# Mutating a minibinder against a DUF6933 domain-containing protein

The target is a DUF6933 domain-containing protein from Agarivorans.

Target sequence: MIEIQISNDVQAWLPRELPSLENASVRHSWSAHAFAVDSHECLAVLERNSGYVMLFFDLNKRDYQNFSRVWQLRLLTEAIAVADLQDEEIEALKKNMLADFQNVLVTDGVNHPVAPQLDKLKNLIQVMAKREGKVPSQQMDEFRWGVILNDYAQRQNGLSPYQKMQSQWQAMAATAQFHQVSAQSSSTKLLH

Starting binder: MLSEEEEEEEEKKIKKKWKEFRKKLKKADDDEEVAEVMMKFNRDLEKNGTSLFFRFLRAIPSS

None of these binders has been made or tested, so every structure and binding effect is a prediction.

## P61R

The binder's Pro61, in helix 3, has no steady contact with the target. What does arginine do there?

Predicted affinity increases, and this variant becomes the running best. Arg61 forms a salt bridge with Asp84 in a target loop, and binder Thr50 gains contact with target Met140. The long, positive side chain probably helps by reaching a charge that proline cannot.

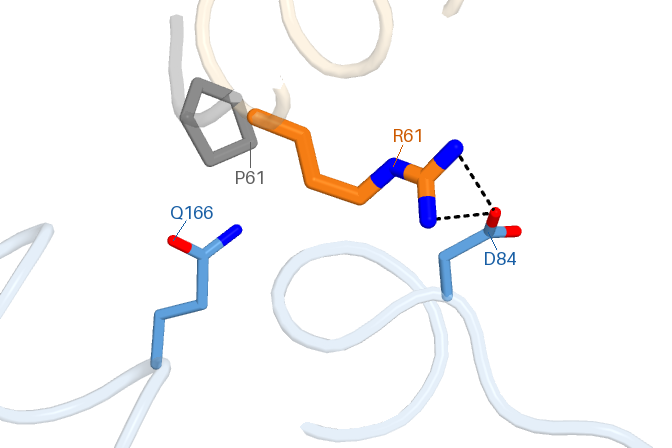
P61R near target Asp84 and Gln166, with the old side chain gray, the new one orange and target residues blue. Throughout, dashed lines are the polar contacts of just the one model drawn; the text follows the consensus of the predictions, so the two can differ.

## F53M

Binder Phe53, also in helix 3, lies against the target's Met140, Phe143, Arg144 and Val147. How does methionine compare?

The calculation disfavors it. Met53 loses Val147 and the pose shifts: binder Trp18 and Leu52 gain contacts, while Thr50 and Phe54 lose theirs. A flexible chain may seat helix 3 less well than a flat ring.

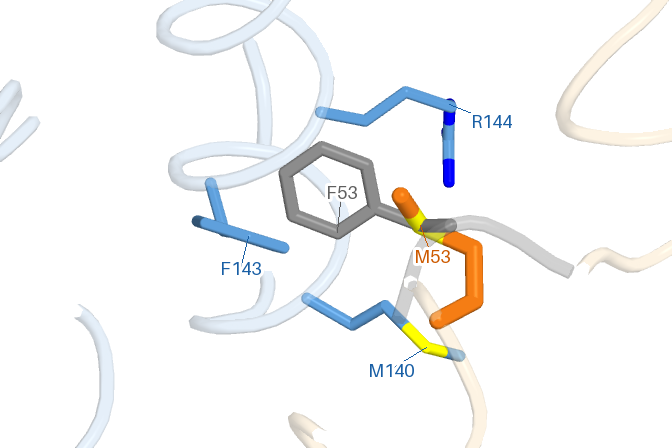
F53M with target Met140, Phe143 and Arg144, the old binder laid onto the new pose.

## N42D

In binder helix 2, Asn42 hydrogen-bonds to target Arg144 and touches Ile148. What follows from giving it a negative charge?

Predicted affinity decreases. Asp42 gains a salt bridge with Arg144 and a hydrogen bond to target Trp145, but binder Thr50 and Phe54 lose target Met140. Those losses may outweigh the gains in this background.

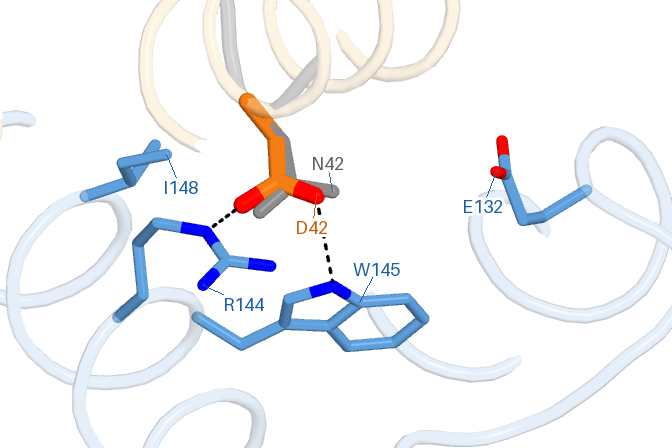
N42D with target Glu132, Arg144, Trp145 and Ile148.

## M38I + M39I + R43Y

Binder Met38 nestles among target Leu124, Met128, Ile148, Leu149 and Tyr152. Met39 touches the target's Met128, Glu132 and Trp145, and Arg43 forms a salt bridge with Glu132. How does helix 2 fare with isoleucines and a tyrosine in their place?

This variant is strongly disfavored by the calculation. Ile38 retains only Met128 and Ile148, Ile39 trades Trp145 for target Arg131, and Tyr43 finds no steady partner. Thinner packing and the lost salt bridge could both contribute.

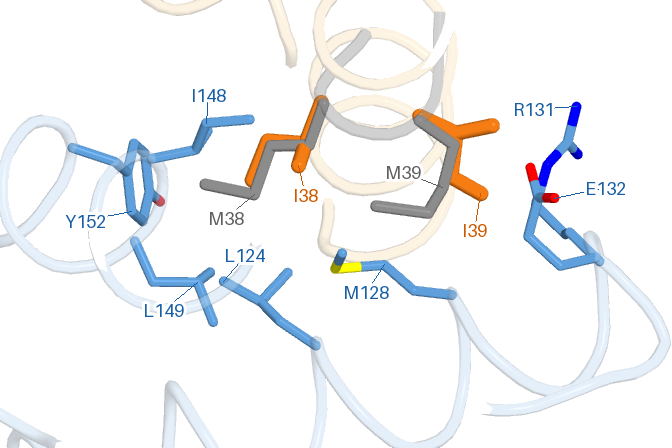
M38I + M39I with target Leu124, Met128, Glu132, Ile148 and Tyr152.

## R22K + L25V + A35L

In binder helix 1, Arg22 forms a salt bridge with target Asp151 and Leu25 touches Tyr152. Ala35, in helix 2, faces the target's Val127 and Met128. What happens when all three change?

Predicted affinity decreases sharply. The binder cannot be placed reliably, so there are no new contacts to read. Leucine may crowd the space alanine occupied, but that is a guess.

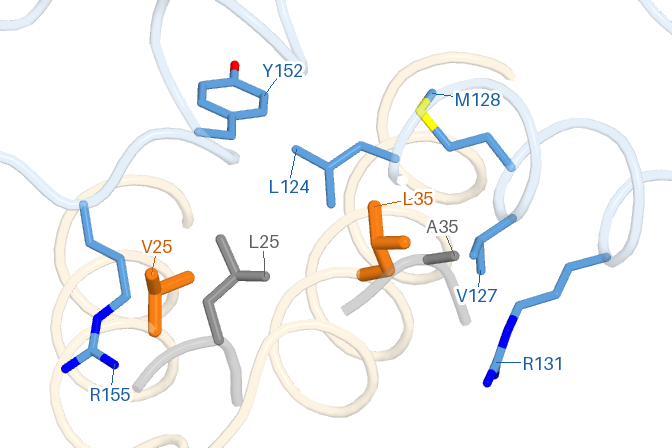
A35L + L25V with target Val127, Met128 and Tyr152.

## L25W + L57I + R61H

Binder Leu25 touches target Tyr152, Leu57 meets the target's Ala81, Phe143, Val147 and Tyr162, and Arg61 pairs with Asp84. What do tryptophan, isoleucine and histidine bring?

They bring a large decrease in predicted affinity and no dependable pose. Histidine, shorter and usually neutral, is unlikely to preserve the salt bridge, though the reshaped hydrophobic positions could matter as much.

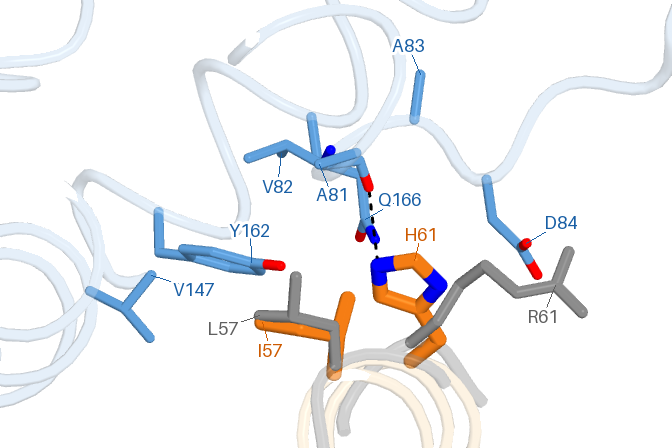
L57I + R61H with target Ala81, Asp84, Val147 and Tyr162.

## F21K + R22Y + F53Y

Binder Phe21 touches target Ile148, Arg22 pairs with Asp151, and Phe53 covers the target patch around Phe143. What is the effect of lysine at the first position and tyrosine at the others?

The calculation strongly disfavors the combination and leaves the pose unresolved. A charge beside Ile148, a missing salt bridge and a hydroxyl on a largely nonpolar patch are all plausible causes.

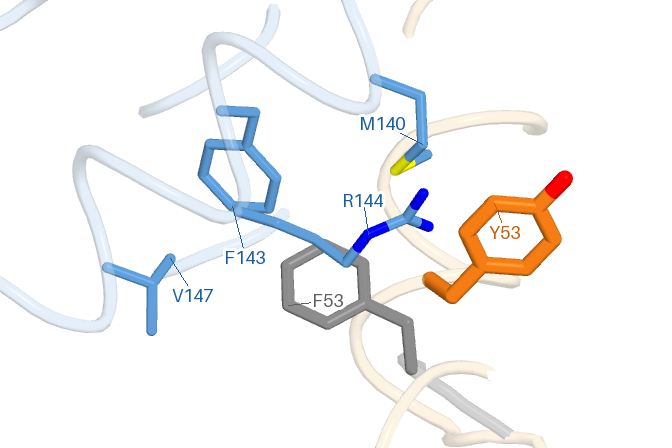
F53Y with target Met140, Phe143, Arg144 and Val147.

## R22K + A35V + R61A

Binder Arg22 and Arg61 pair with target Asp151 and Asp84, while Ala35 sits against Val127 and Met128. How do lysine, valine and alanine perform?

Predicted affinity decreases steeply, with no trustworthy pose. Alanine cannot form a salt bridge, and valine may be too bulky at position 35. Both variants that enlarge Ala35 also carry R22K, however, so those effects cannot be separated.

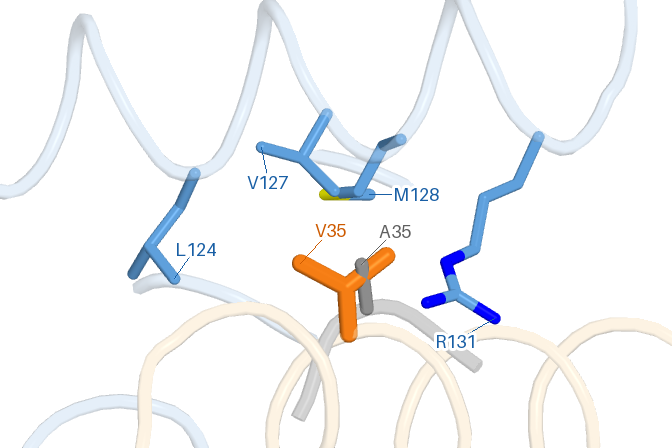
A35V with target Leu124, Val127, Met128 and Arg131.

## R22N + N42D + R61S

Here the binder's Arg22 and Arg61, partners of target Asp151 and Asp84, become small and polar, and Asn42, beside target Arg144, becomes acidic. Where does the balance fall?

The variant is disfavored by the calculation, and its pose shifts. Asn22 hydrogen-bonds to Asp151 and Asp42 pairs with Arg144, but Ser61 has no steady contact. The new charge pair may not repay those given up, and N42D alone was already disfavored.

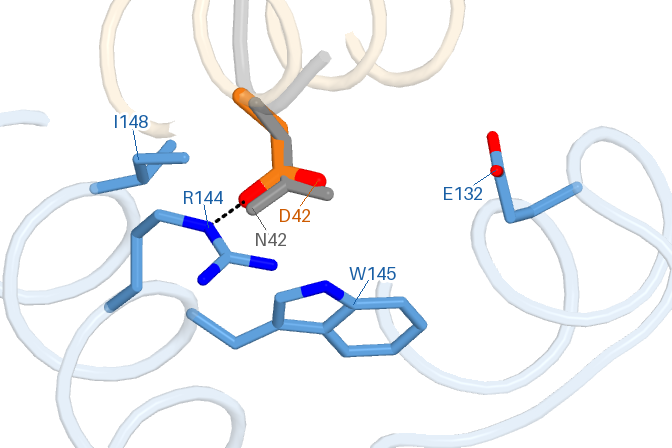
N42D with target Glu132, Arg144, Trp145 and Ile148.

## E36I

Binder Glu36, in helix 2, rests against target Arg131 and forms a salt bridge with it. What if the side chain is hydrophobic?

Predicted affinity decreases. Ile36 still touches Arg131 but cannot pair with its charge. Binder Met38 also loses target Leu124 and Met128, suggesting that the change disturbs packing nearby.

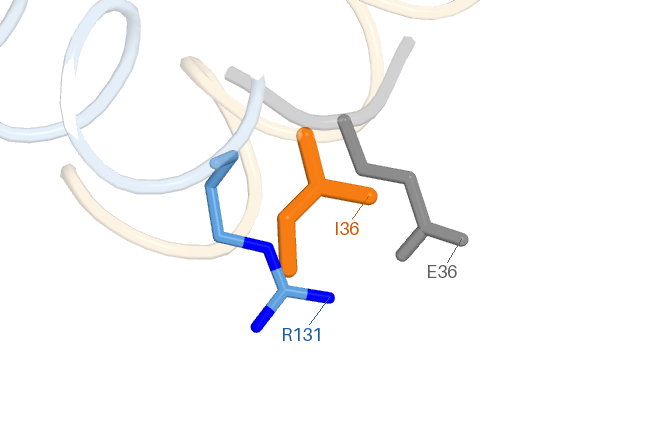
E36I with target Arg131.

## M39V + N42D + D44Y

In binder helix 2, Met39 touches target Met128, Glu132 and Trp145, Asn42 meets Arg144 and Ile148, and Asp44 has no steady contact. How do valine, aspartate and tyrosine act together?

The calculation favors this variant, which becomes the running best, with Arg61 retained. Val39 keeps Met128 and Glu132. Asp42 pairs with Arg144 and hydrogen-bonds to Trp145, although it lies near the like-charged Glu132. Tyr44 makes no steady contact. Elsewhere, binder Asp31 gains a salt bridge with target Lys120 and a hydrogen bond to Asn123, while binder Glu46 loses its salt bridge with Arg144.

Since N42D alone was disfavored, its companions seem to matter. Valine may make room near Trp145, or removing Asp44 may ease repulsion within the helix, but neither mutation is tested alone.

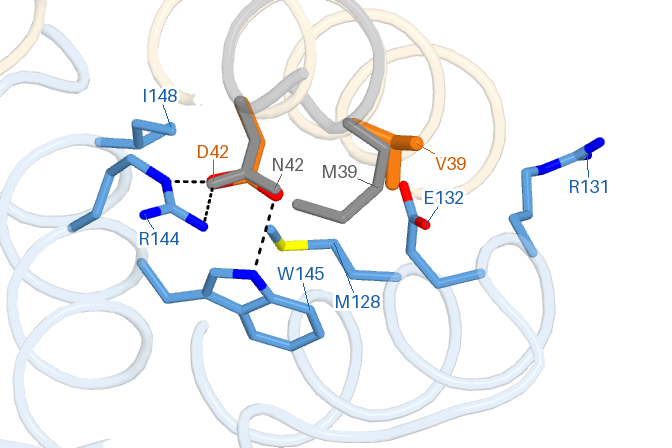
N42D + M39V with target Met128, Glu132, Arg144 and Trp145.

## M38I

Binder Met38 still reaches target Leu124, Met128, Ile148, Leu149 and Tyr152. What does isoleucine do as the sole mutation?

It decreases predicted affinity. Ile38 loses Leu149, and binder Asp31 loses its bonds to target Lys120 and Asn123. Both variants with Ile38 miss Leu149, which suggests that this pocket suits methionine's longer, unbranched chain.

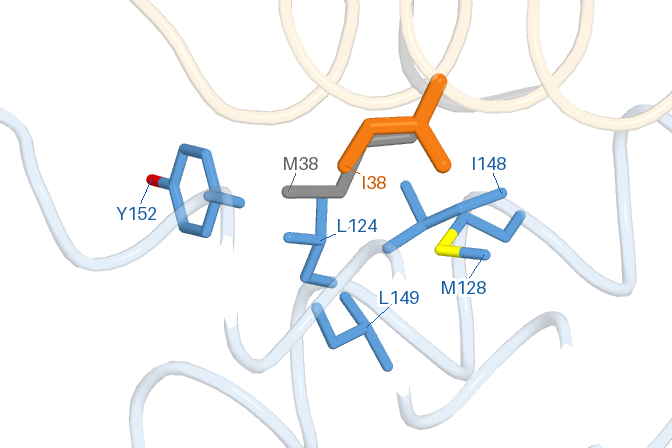
M38I with target Leu124, Met128, Ile148, Leu149 and Tyr152.

## S3T + I14L + D42N

Binder Ser3, in a loop, and Ile14, in helix 1, have no steady target contacts, while Asp42 bonds with target Arg144 and Trp145. What comes of two conservative mutations and a return to asparagine?

Predicted affinity is essentially unchanged, and the running best stays. Thr3 and Leu14 make no steady contacts either. Asn42 hydrogen-bonds to Arg144, while binder Glu46 and Arg58 gain salt bridges with target Arg144 and Asp84. The charge at position 42 appears dispensable here, perhaps because Glu46 takes over.

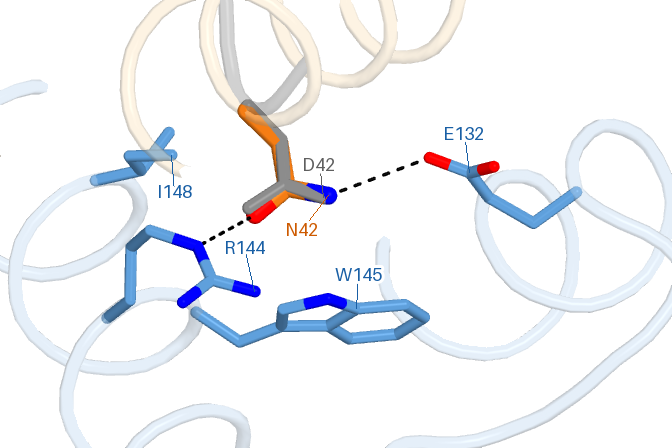
D42N with target Glu132, Arg144, Trp145 and Ile148.

## R61K

Binder Arg61 forms a salt bridge with target Asp84. How does lysine compare?

The calculation rates them about equally, so arginine is kept. Lys61 makes the same salt bridge, implying that a positive charge on a long side chain is what counts.

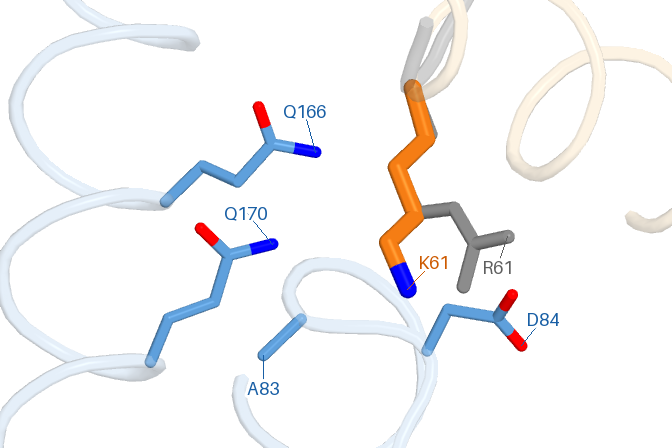
R61K with target Ala83, Asp84, Gln166 and Gln170.

## V34A + D42E + F53W

Binder Val34, in helix 2, touches target Leu124 and Tyr152, Asp42 bonds with Arg144 and Trp145, and Phe53 covers the Phe143 patch. What if the first shrinks and the others grow?

A large decrease in predicted affinity follows. Ala34 only grazes its neighbors, Glu42 keeps the salt bridge but loses the hydrogen bond to Trp145, and Trp53 meets the same residues as phenylalanine. Binder Phe54 loses target Met140. Looser packing may contribute, but no single cause is isolated.

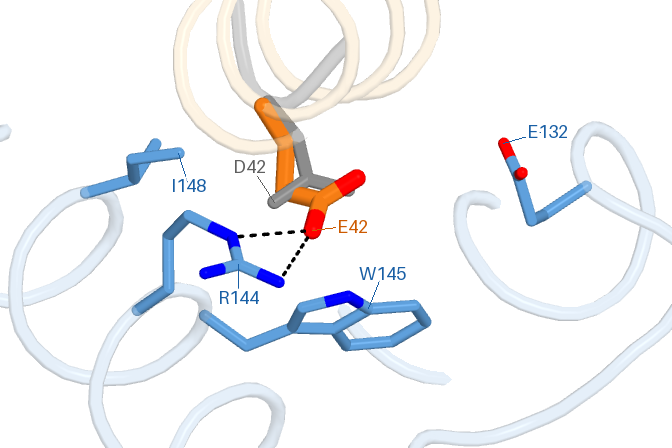
D42E with target Glu132, Arg144, Trp145 and Ile148.

## D42I + E46Y + F53V

The binder's Asp42, Glu46 and Phe53 all contact target Arg144, and Glu46 also lies near the like-charged Asp141. How do isoleucine, tyrosine and valine fare around that arginine?

They are heavily disfavored by the calculation, and no reliable pose emerges. Arg144 probably loses its acidic partners, and valine may be too small to cover the patch beneath Phe53.

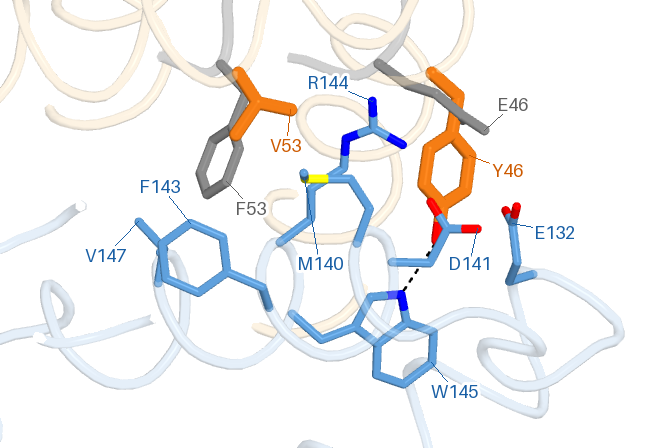
F53V + E46Y with target Met140, Asp141, Phe143, Arg144 and Val147.

## L45Y

Binder Leu45, in helix 2, lies against target Arg144 and Ile148. What does an aromatic ring do here?

Predicted affinity decreases. Tyr45 keeps Arg144 but loses Ile148, and binder Leu57 loses target Tyr162. The larger, rigid ring likely fits this spot less well.

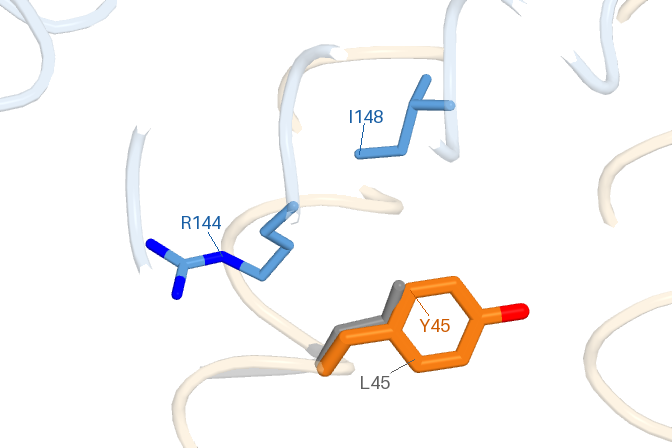
L45Y with target Arg144 and Ile148.

## The resulting design

The best design overall carries M39V + N42D + D44Y + P61R. Its predicted affinity exceeds that of the starting binder, and its interface is modelled with confidence.

Final binder: MLSEEEEEEEEKKIKKKWKEFRKKLKKADDDEEVAEVMVKFDRYLEKNGTSLFFRFLRAIRSS

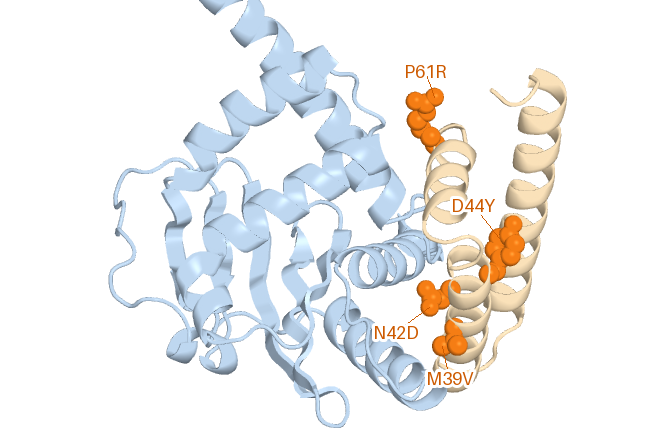
The final complex, with the target pale blue, the binder pale orange and side chains that differ from the start as orange spheres.

## What this target wants from a binder

The predictions favor a hydrophobic center on binder helices 2 and 3. Single mutations support long, flexible Met38 reaching target Leu149, aliphatic Leu45 against Ile148, and aromatic Phe53 over Met140, Phe143 and Val147. Binder Leu25, Val34, Ala35 and Leu57 also line the interface, but the case for keeping them rests on combined mutations.

Around that center, the calculation favors complementary polar groups: arginine or lysine at binder position 61 for target Asp84, and glutamate over isoleucine at position 36 beside Arg131. In the final model, binder Asp31, Glu32 and Arg43 pair with target Lys120, Arg131 and Glu132, respectively. Position 42, facing Arg144, accepts aspartate or asparagine when Val39 and Tyr44 are present.

The predictions argue against shortening Met38, enlarging Leu45, replacing the Phe53 ring with a flexible chain, or removing the charges that face the target's Asp84 and Arg131. A new salt bridge is favored only in some settings, so it is best judged together with the packing around it.